Designing a minibinder against a Mycobacteriales antitoxin

The target is an antitoxin from Mycobacteriales, with this sequence: MNANELRTAESASIALTEVRDNIKAIIDEVVTTATEYTITRHGKPVAVILSYEEYESLVETLNILSDDEAMDAIEEAEAELNG

The starting minibinder has this sequence: SEKELAILLALIRLRIIRHGESPEGRRRIAEEIERAKRRAAGNPRLLRRAEFYERYLRSGRMPELEIEIAEKIRERLAAR

This is the structural model for those sequences.
């Protein structure tokens, strides 16, 4: 599958009133399937629910992007795989 | 070593997106995840991270945010 197909399977949008009424089920889904929810209010995106593990993954990625040694290591590893 | 393991996990994310469609790519990524899990045995946070990527690989689904981040990494690599 390509990246676009993966992307369309993993996100959801939900109105604020649906979050309030279904919070336990939404949290269970977020944790078990890595689904992210965009919360809307009057049709406008206002918040996102992520699993704690995905949040930590994002923070680590930001640290890696700012680290030239880490980026060098990634570049070397990708060159070996593609060569 | 905790930094090295974090880098390995970032590589696994990138490879799932770039190579996770083929049977050979999925097999190689699964081997990398198993190595990461062994190295993370004494670090519950990083072990959970490796298990998180294992679920991505198994499901064939990746959150939109993770895809966007992987593309940012690719852009940084291409600019080097």
């Amino acid at each position: 599958m390509n990246a676009n197909e993966l992307r369309t399977a993993e996100s959801a949008s939900i109105a604020l009133t649906e979050v309030r009424d279904n919070i336990k089920a939404i949290i269970d889904e977020v944790v078990t399937t890595a689904t992210e929810y965009t919360i809307t209010r009057h049709g406008k995106p206002v918040a996102v629910i992520l699993s704690y593990e995905e949040y930590e993954s994002l923070v680590e990625t930001l640290n890696i992007l700012s680290d030239d040694e880490a980026m060098d290591a990634i570049e070397e590893a990708e060159a070996e795989l593609n060569g | 070593s905790e930094k090295e393991l974090a880098i390995l996990l970032a590589l696994i994310r990138l490879r799932i997106i770039r190579h996770g469609e083929s049977p050979e790519g999925r097999r190689r990524i699964a081997e990398e995840i198993e190595r990461a899990k062994r190295r993370a045995a004494g670090n519950p946070r990083l072990l959970r991270r490796a298990e998180f990527y294992e679920r991505y690989l198994r499901s064939g689904r990746m959150p939109e945010l993770e895809i966007e981040i992987a593309e940012k990494i690719r852009e940084r690599l291409a600019a080097r």

The structures and binding effects described here are all model predictions, and experiments might show something different.

What happens when the starting binder changes E to S at position 21 and P to S at position 63, both in loops? Prediction: computed binding is about the same. S21 gains a touch on target L6, while S63 trades proline's contact with target A34 for a hydrogen bond to target E36. The new contacts bring no net gain, and the starting design remains the best design so far.

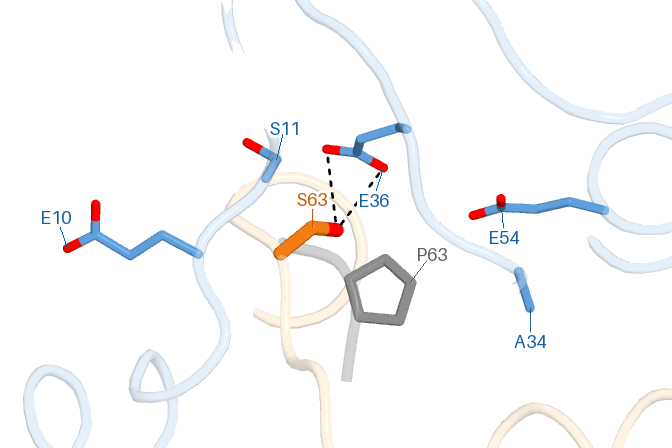
P to S at position 63 near target A34 and E36, with the old side chain gray, the new one orange and target residues blue. Dashes in these pictures mark polar contacts in a single prediction; the text follows the consensus of the predictions, so the two can differ.

What about I to F at position 7 and H to L at position 19, both in helix 1, with G to Y at loop position 60? Prediction: the design is predicted to bind worse and is set aside. I7 originally rests against target A70 and A73, while H19 and G60 only graze the target. The variant has no reliable placement, so crowding by the new rings is only a possibility.

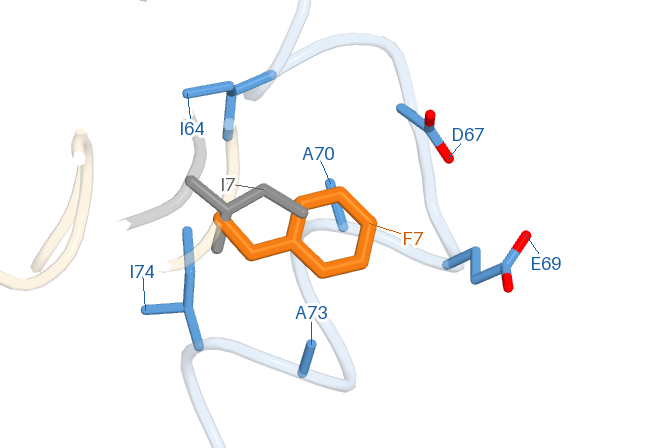
I to F at position 7, near target A70, A73 and I74.

How does the binder take L to F at position 11 in helix 1 and L to R at position 65 in helix 4? Prediction: the pair is computed to be unfavorable and is dropped. L11 lies against target I74, A77 and E78, and binder L65 against target L50 and L58. The model cannot place this variant with confidence. Extra bulk or a charge among leucines could each be responsible.

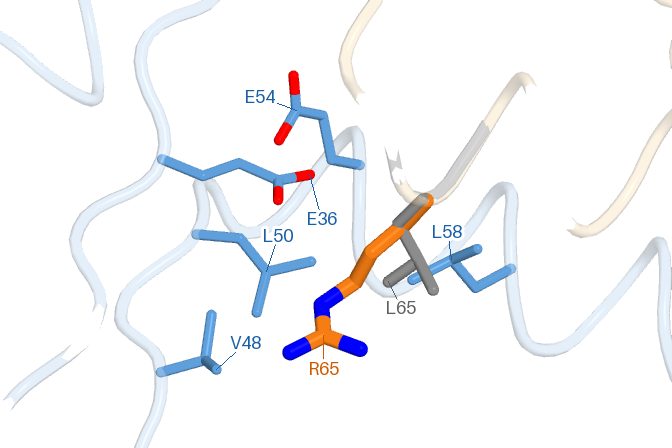
L to R at position 65, near target E36, L50 and L58.

What follows from R to I at position 49 in helix 3 and P to G at loop position 63? Prediction: predicted binding is stronger, making this the best design so far. I49 gives up arginine's salt bridges to target E56 and E60 but lies against both and S57, while G63 only skims target A34 and E36. A compact nonpolar side chain may fit the target helix better, or glycine may relax the loop.

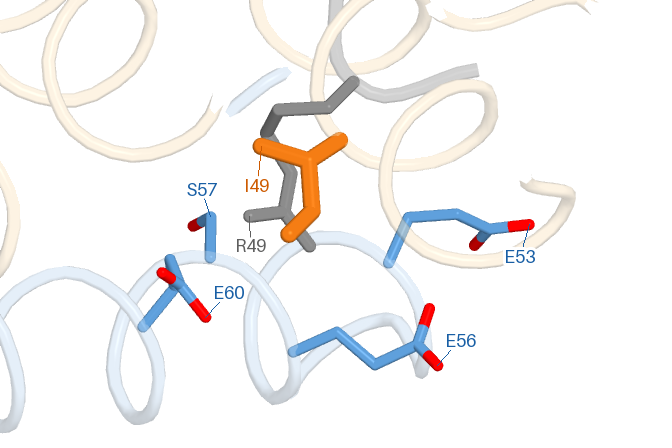
R to I at position 49, near target E56, S57 and E60.

Does K to M at position 72 in helix 4 matter? Prediction: the edit is predicted to be harmless but no improvement, and is not kept. Methionine settles against target L65, which lysine only brushes. This added nonpolar contact seems too marginal to count.

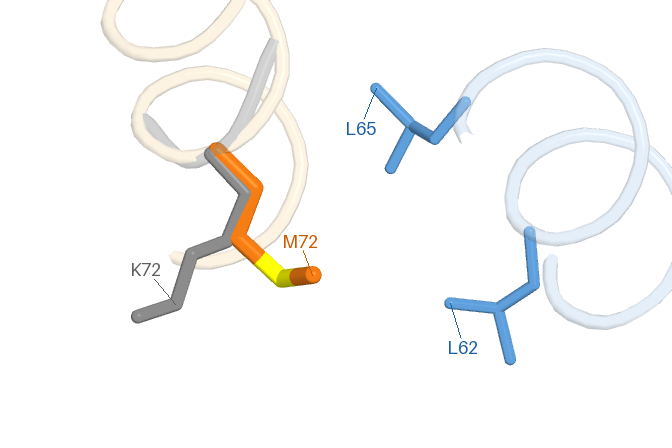
K to M at position 72, near target L62 and L65.

What do R to F at position 13 and I to Q at position 17, both in helix 1, do? Prediction: this design is expected to bind worse and is discarded. R13 hydrogen-bonds to target S57 and T61, which phenylalanine cannot do. Position 17 has no lasting target contact before or after, so those lost bonds are the likelier cause.

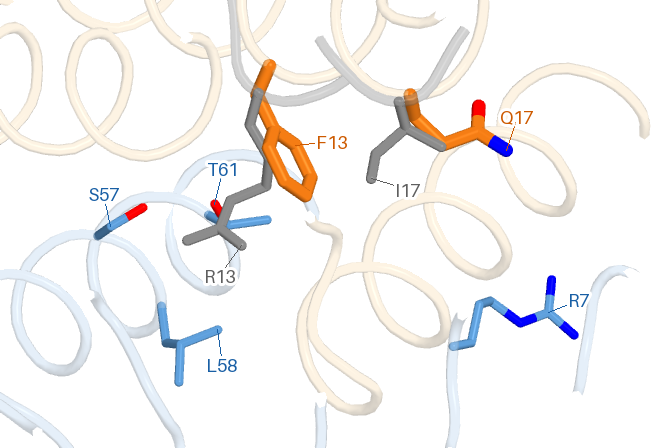
R to F at position 13 and I to Q at position 17, with target R7, S57 and T61.

And I to E at position 17 alone? Prediction: computed binding hardly changes, so isoleucine stays. Neither side chain holds a steady contact with the target. Tolerance of a charge here adds to the suspicion that position 13 caused the preceding loss.

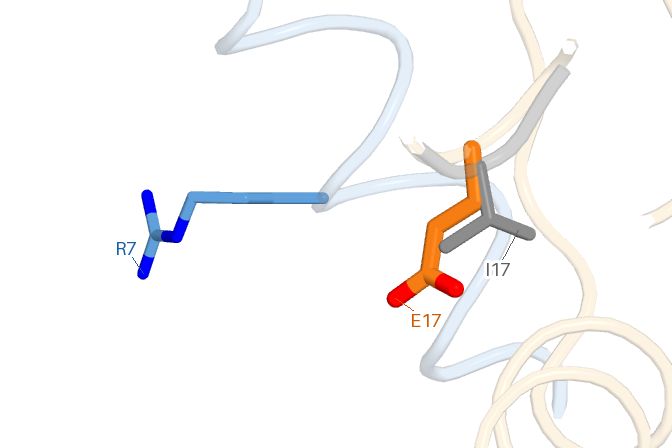
I to E at position 17, with target R7.

What comes of R to A at position 45 in helix 3? Prediction: the edit is predicted to be harmful and is left behind. R45 forms a salt bridge with target E60, whereas alanine merely grazes target E56. With the bridges from position 49 already gone, this acidic patch probably benefits from a remaining positive partner.

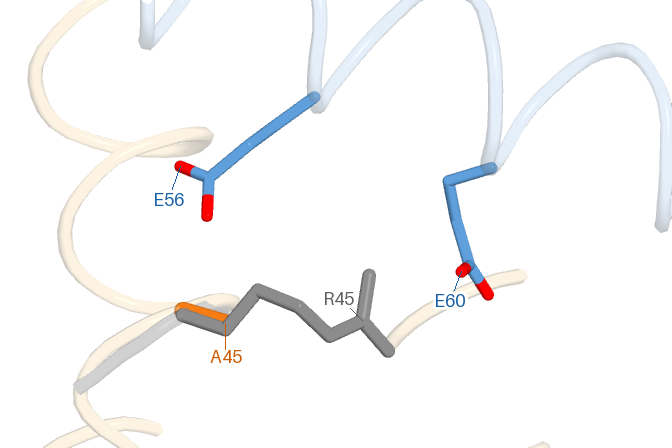
R to A at position 45, near target E56 and E60.

How do I to Y at position 7 and L to R at position 14, in helix 1, fare with I to T at position 73 in helix 4? Prediction: predicted binding is far weaker, and none is kept. I7 meets target A70 and A73, L14 meets target E78, and I73 meets target T61 and L65. No dependable complex emerges. Disrupted nonpolar packing is plausible, but no single edit can be blamed.

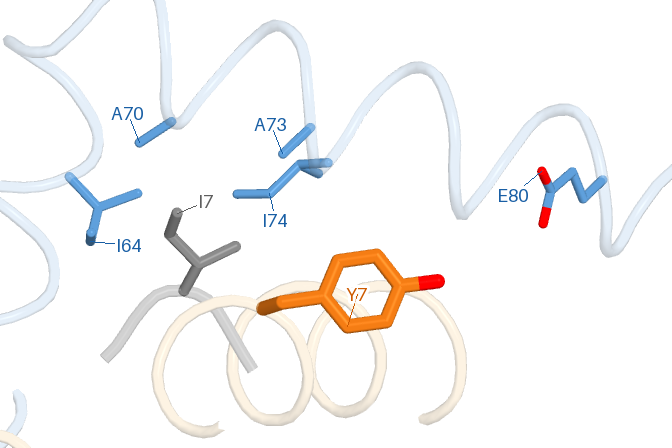
I to Y at position 7, overlaid on the earlier design's pose, near target A70, A73 and I74.

What about E to S at loop position 21 with I to L at position 73 in helix 4? Prediction: the pair is computed to be favorable and gives the best design so far. L73 keeps the contact with target L65 and reaches M71 in place of T61, while S21 just brushes target R7. Leucine's shape may suit these nonpolar neighbors. S21 brought no gain in an earlier pairing, which points toward L73 without proving it.

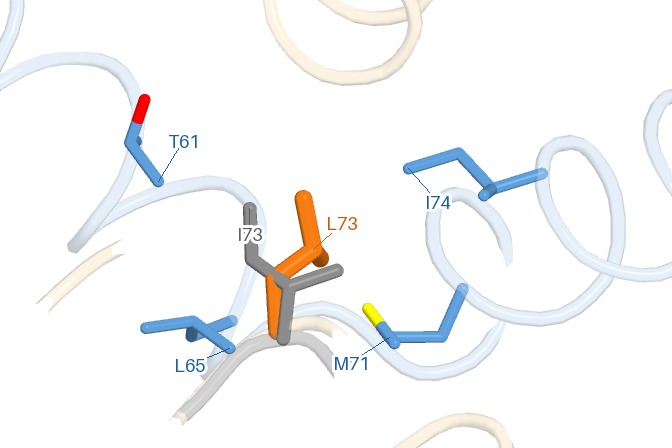
I to L at position 73, near target T61, L65 and M71.

What results from G to D at loop position 63 and L to I at position 77 in helix 4? Prediction: the design is predicted to bind far worse and is dropped. G63 now has a backbone hydrogen bond with target A34; aspartate loses it and puts a negative charge beside target E36. I77 loses leucine's contact with target M71, and the binder shifts. Repulsion and poorer packing may both contribute.

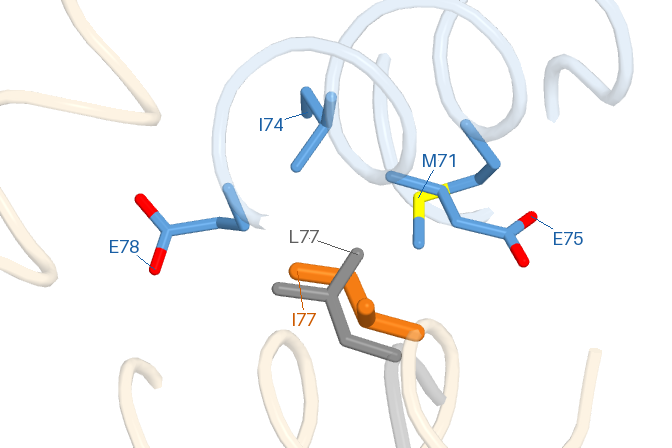
L to I at position 77, near target M71, I74 and E75.

How about A to G at position 10 in helix 1 and S to N at position 59 in helix 3? Prediction: computed binding is much weaker, so both are discarded. A10 sits against target I64 and S59 against target T33, and both contacts fade. Glycine removes a methyl group and tends to loosen helices, while asparagine may fit less neatly than serine.

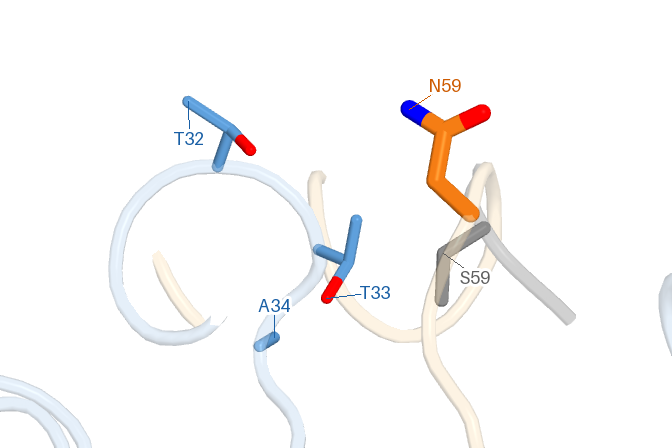
S to N at position 59, near target T32, T33 and A34.

What does I to H at position 17 in helix 1 do? Prediction: the edit is predicted to be helpful and joins the best design so far. Isoleucine by now grazes target L6, and histidine has no steady target partner. The contacts do not explain the gain.

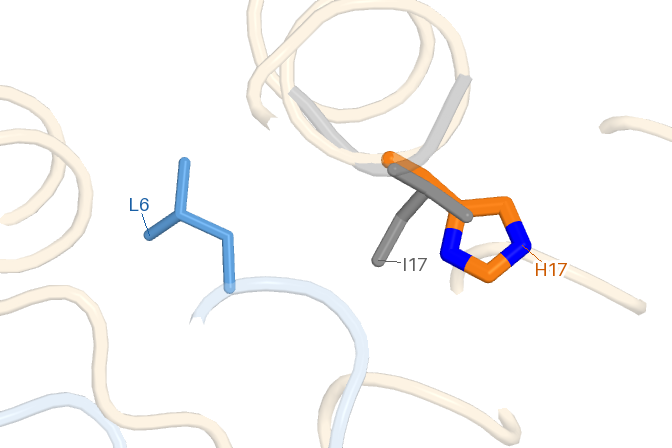
I to H at position 17, with target L6.

What happens with L to S at position 65 and I to V at position 69, both in helix 4? Prediction: predicted binding is weaker, and neither is kept. S65 adds a hydrogen bond to target E36 but loses target L50, while V69 no longer reaches target L62. The new bond apparently cannot repay the reduced cover over the target's leucines.

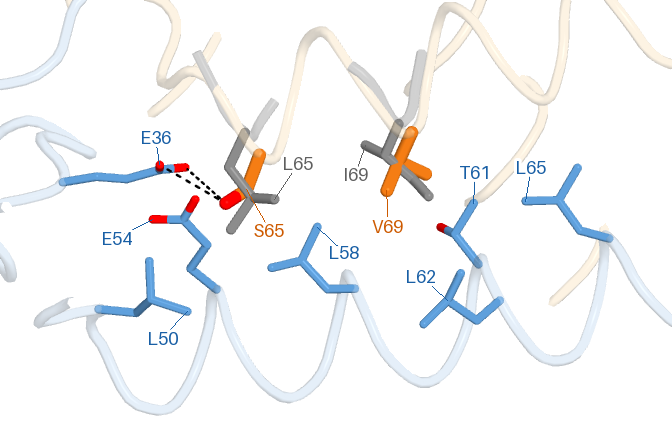
L to S at position 65 and I to V at position 69, near target E36, L50, L58 and L62.

How does the binder respond to R to Y at position 13 and R to K at position 18, in helix 1, plus K to M at position 72 in helix 4? Prediction: the combination is computed to be strongly unfavorable and is set aside. Y13 loses arginine's hydrogen bonds to target S57 and T61. K18 retains the salt bridge to target E78, and M72, harmless alone earlier, still touches target L65. Position 13 is again the main suspect.

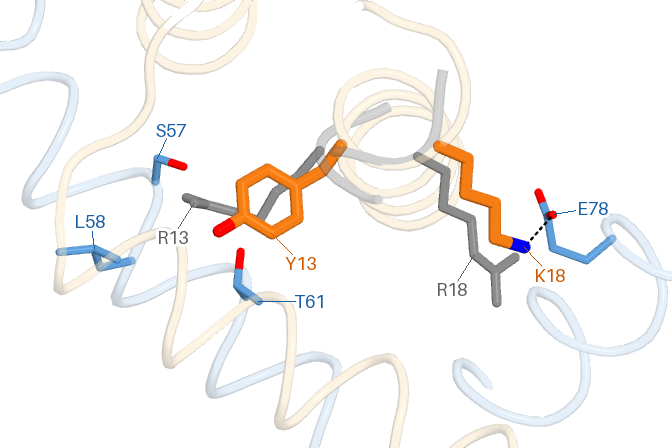
R to Y at position 13 and R to K at position 18, near target S57, T61 and E78.

Does R to Q at position 28 in helix 2 make a difference? Prediction: expected binding is essentially unchanged, and arginine stays. Neither residue has a stable target contact, which probably explains the indifference.

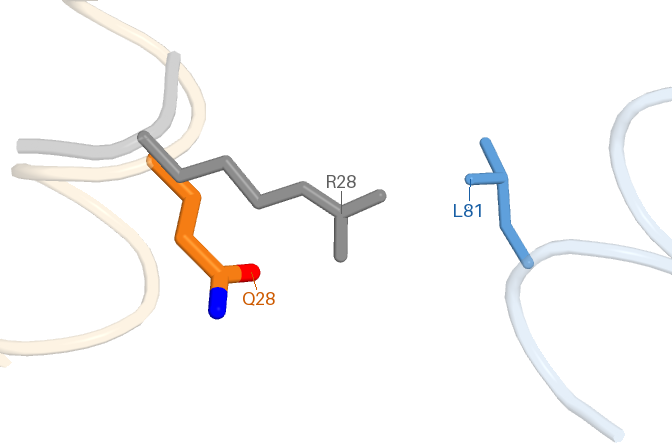
R to Q at position 28, with target L81.

What follows from R to L at loop position 61 and I to L at position 69 in helix 4? Prediction: the design is predicted to bind worse and is dropped. R61 forms a salt bridge with target E29 and touches T35, whereas leucine meets target R7 instead. L69 keeps target L58 and T61 but, like valine before it, misses L62. Either loss could matter.

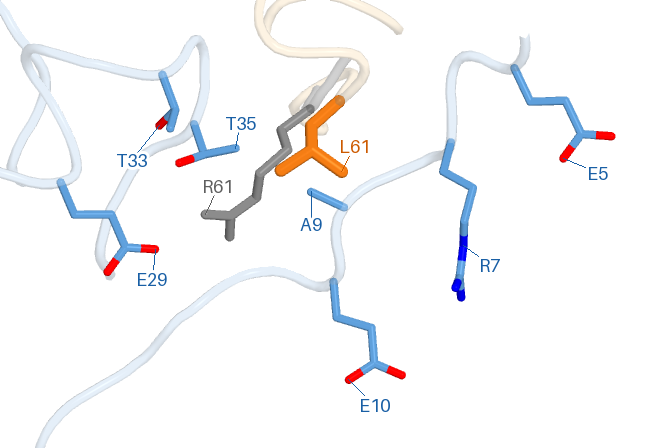
R to L at position 61, near target R7, E29 and T35.

What about A to R at position 6 in helix 1, Y to R at position 53 in helix 3 and E to P at position 64 in helix 4? Prediction: computed binding is stronger, and this becomes the best design so far. R6 adds a salt bridge to its contact with target E60, and R53 hydrogen-bonds to target S57, which tyrosine leans against. P64 trades a backbone hydrogen bond to target E36 for packing there and keeps touching S11. Adding positive charge and removing negative charge plausibly suits this acidic target, though no edit is isolated.

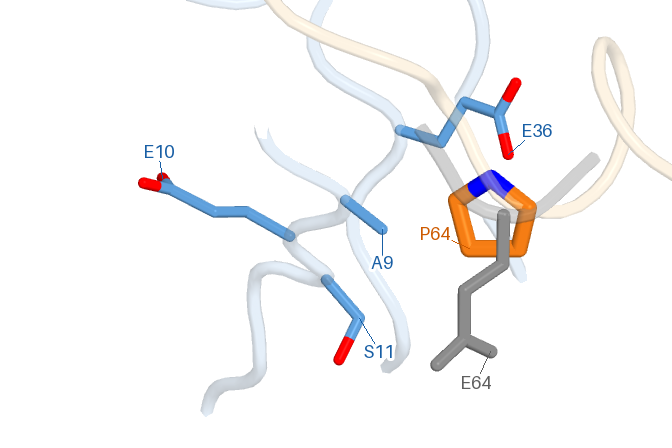
E to P at position 64, near target S11 and E36.

What does F to L at position 52 in helix 3 do? Prediction: the edit is computed to be unfavorable, so phenylalanine stays. The ring spans target A34, E53, E54 and S57, while leucine reaches only E53 and E54. The broader side chain seems needed to bridge the target's loop and helix.

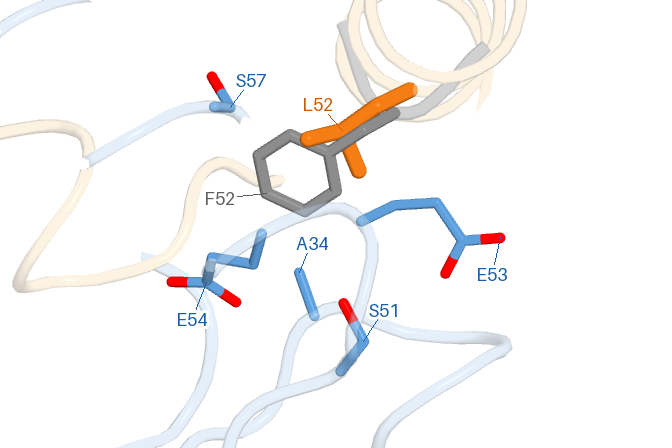
F to L at position 52, near target A34, E53, E54 and S57.

The best design overall carries R6, H17, S21, I49, R53, G63, P64 and L73. It is predicted to bind far better than the start, with a confidently modelled interface, and has this sequence: SEKELRILLALIRLRIHRHGSSPEGRRRIAEEIERAKRRAAGNPRLLRIAEFRERYLRSGRMGPLEIEIAEKLRERLAAR

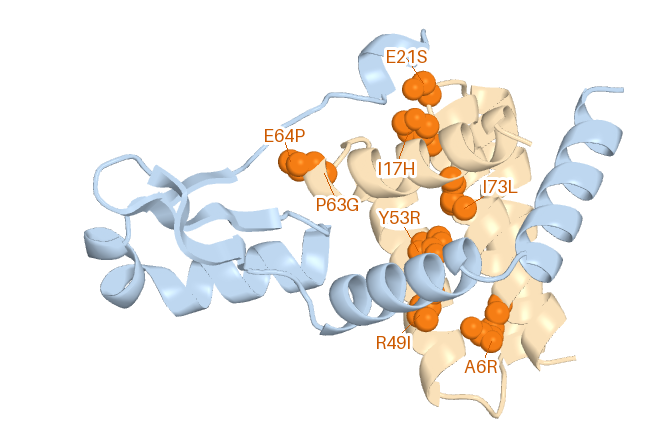
The final complex, with the target pale blue, the binder pale orange and side chains that differ from the start as orange spheres.

For this target, the predictions favor well-fitted nonpolar side chains flanked by positive charges. Binder I7, A10, L11, L65, I69, L73 and L77 cover the target surface running from L50 to E78, with F52 bridging A34 and the helix and I49 lying beside E56 and S57. Arginine is favored at binder position 13 for hydrogen bonds to target S57 and T61, and at 45 for a salt bridge to E60. Arginines at 6, 53 and 61 also appear suitable, though they were changed only alongside other edits.

The predictions argue against shrinking F52 or R45. Less certainly, they disfavor aromatic rings at binder positions 7, 11 and 13, glycine at 10, polar residues at 65, and an acid at 63 beside target E36. Positions 17, 28 and 72 leave some freedom, with histidine preferred at 17 for reasons the contacts do not reveal.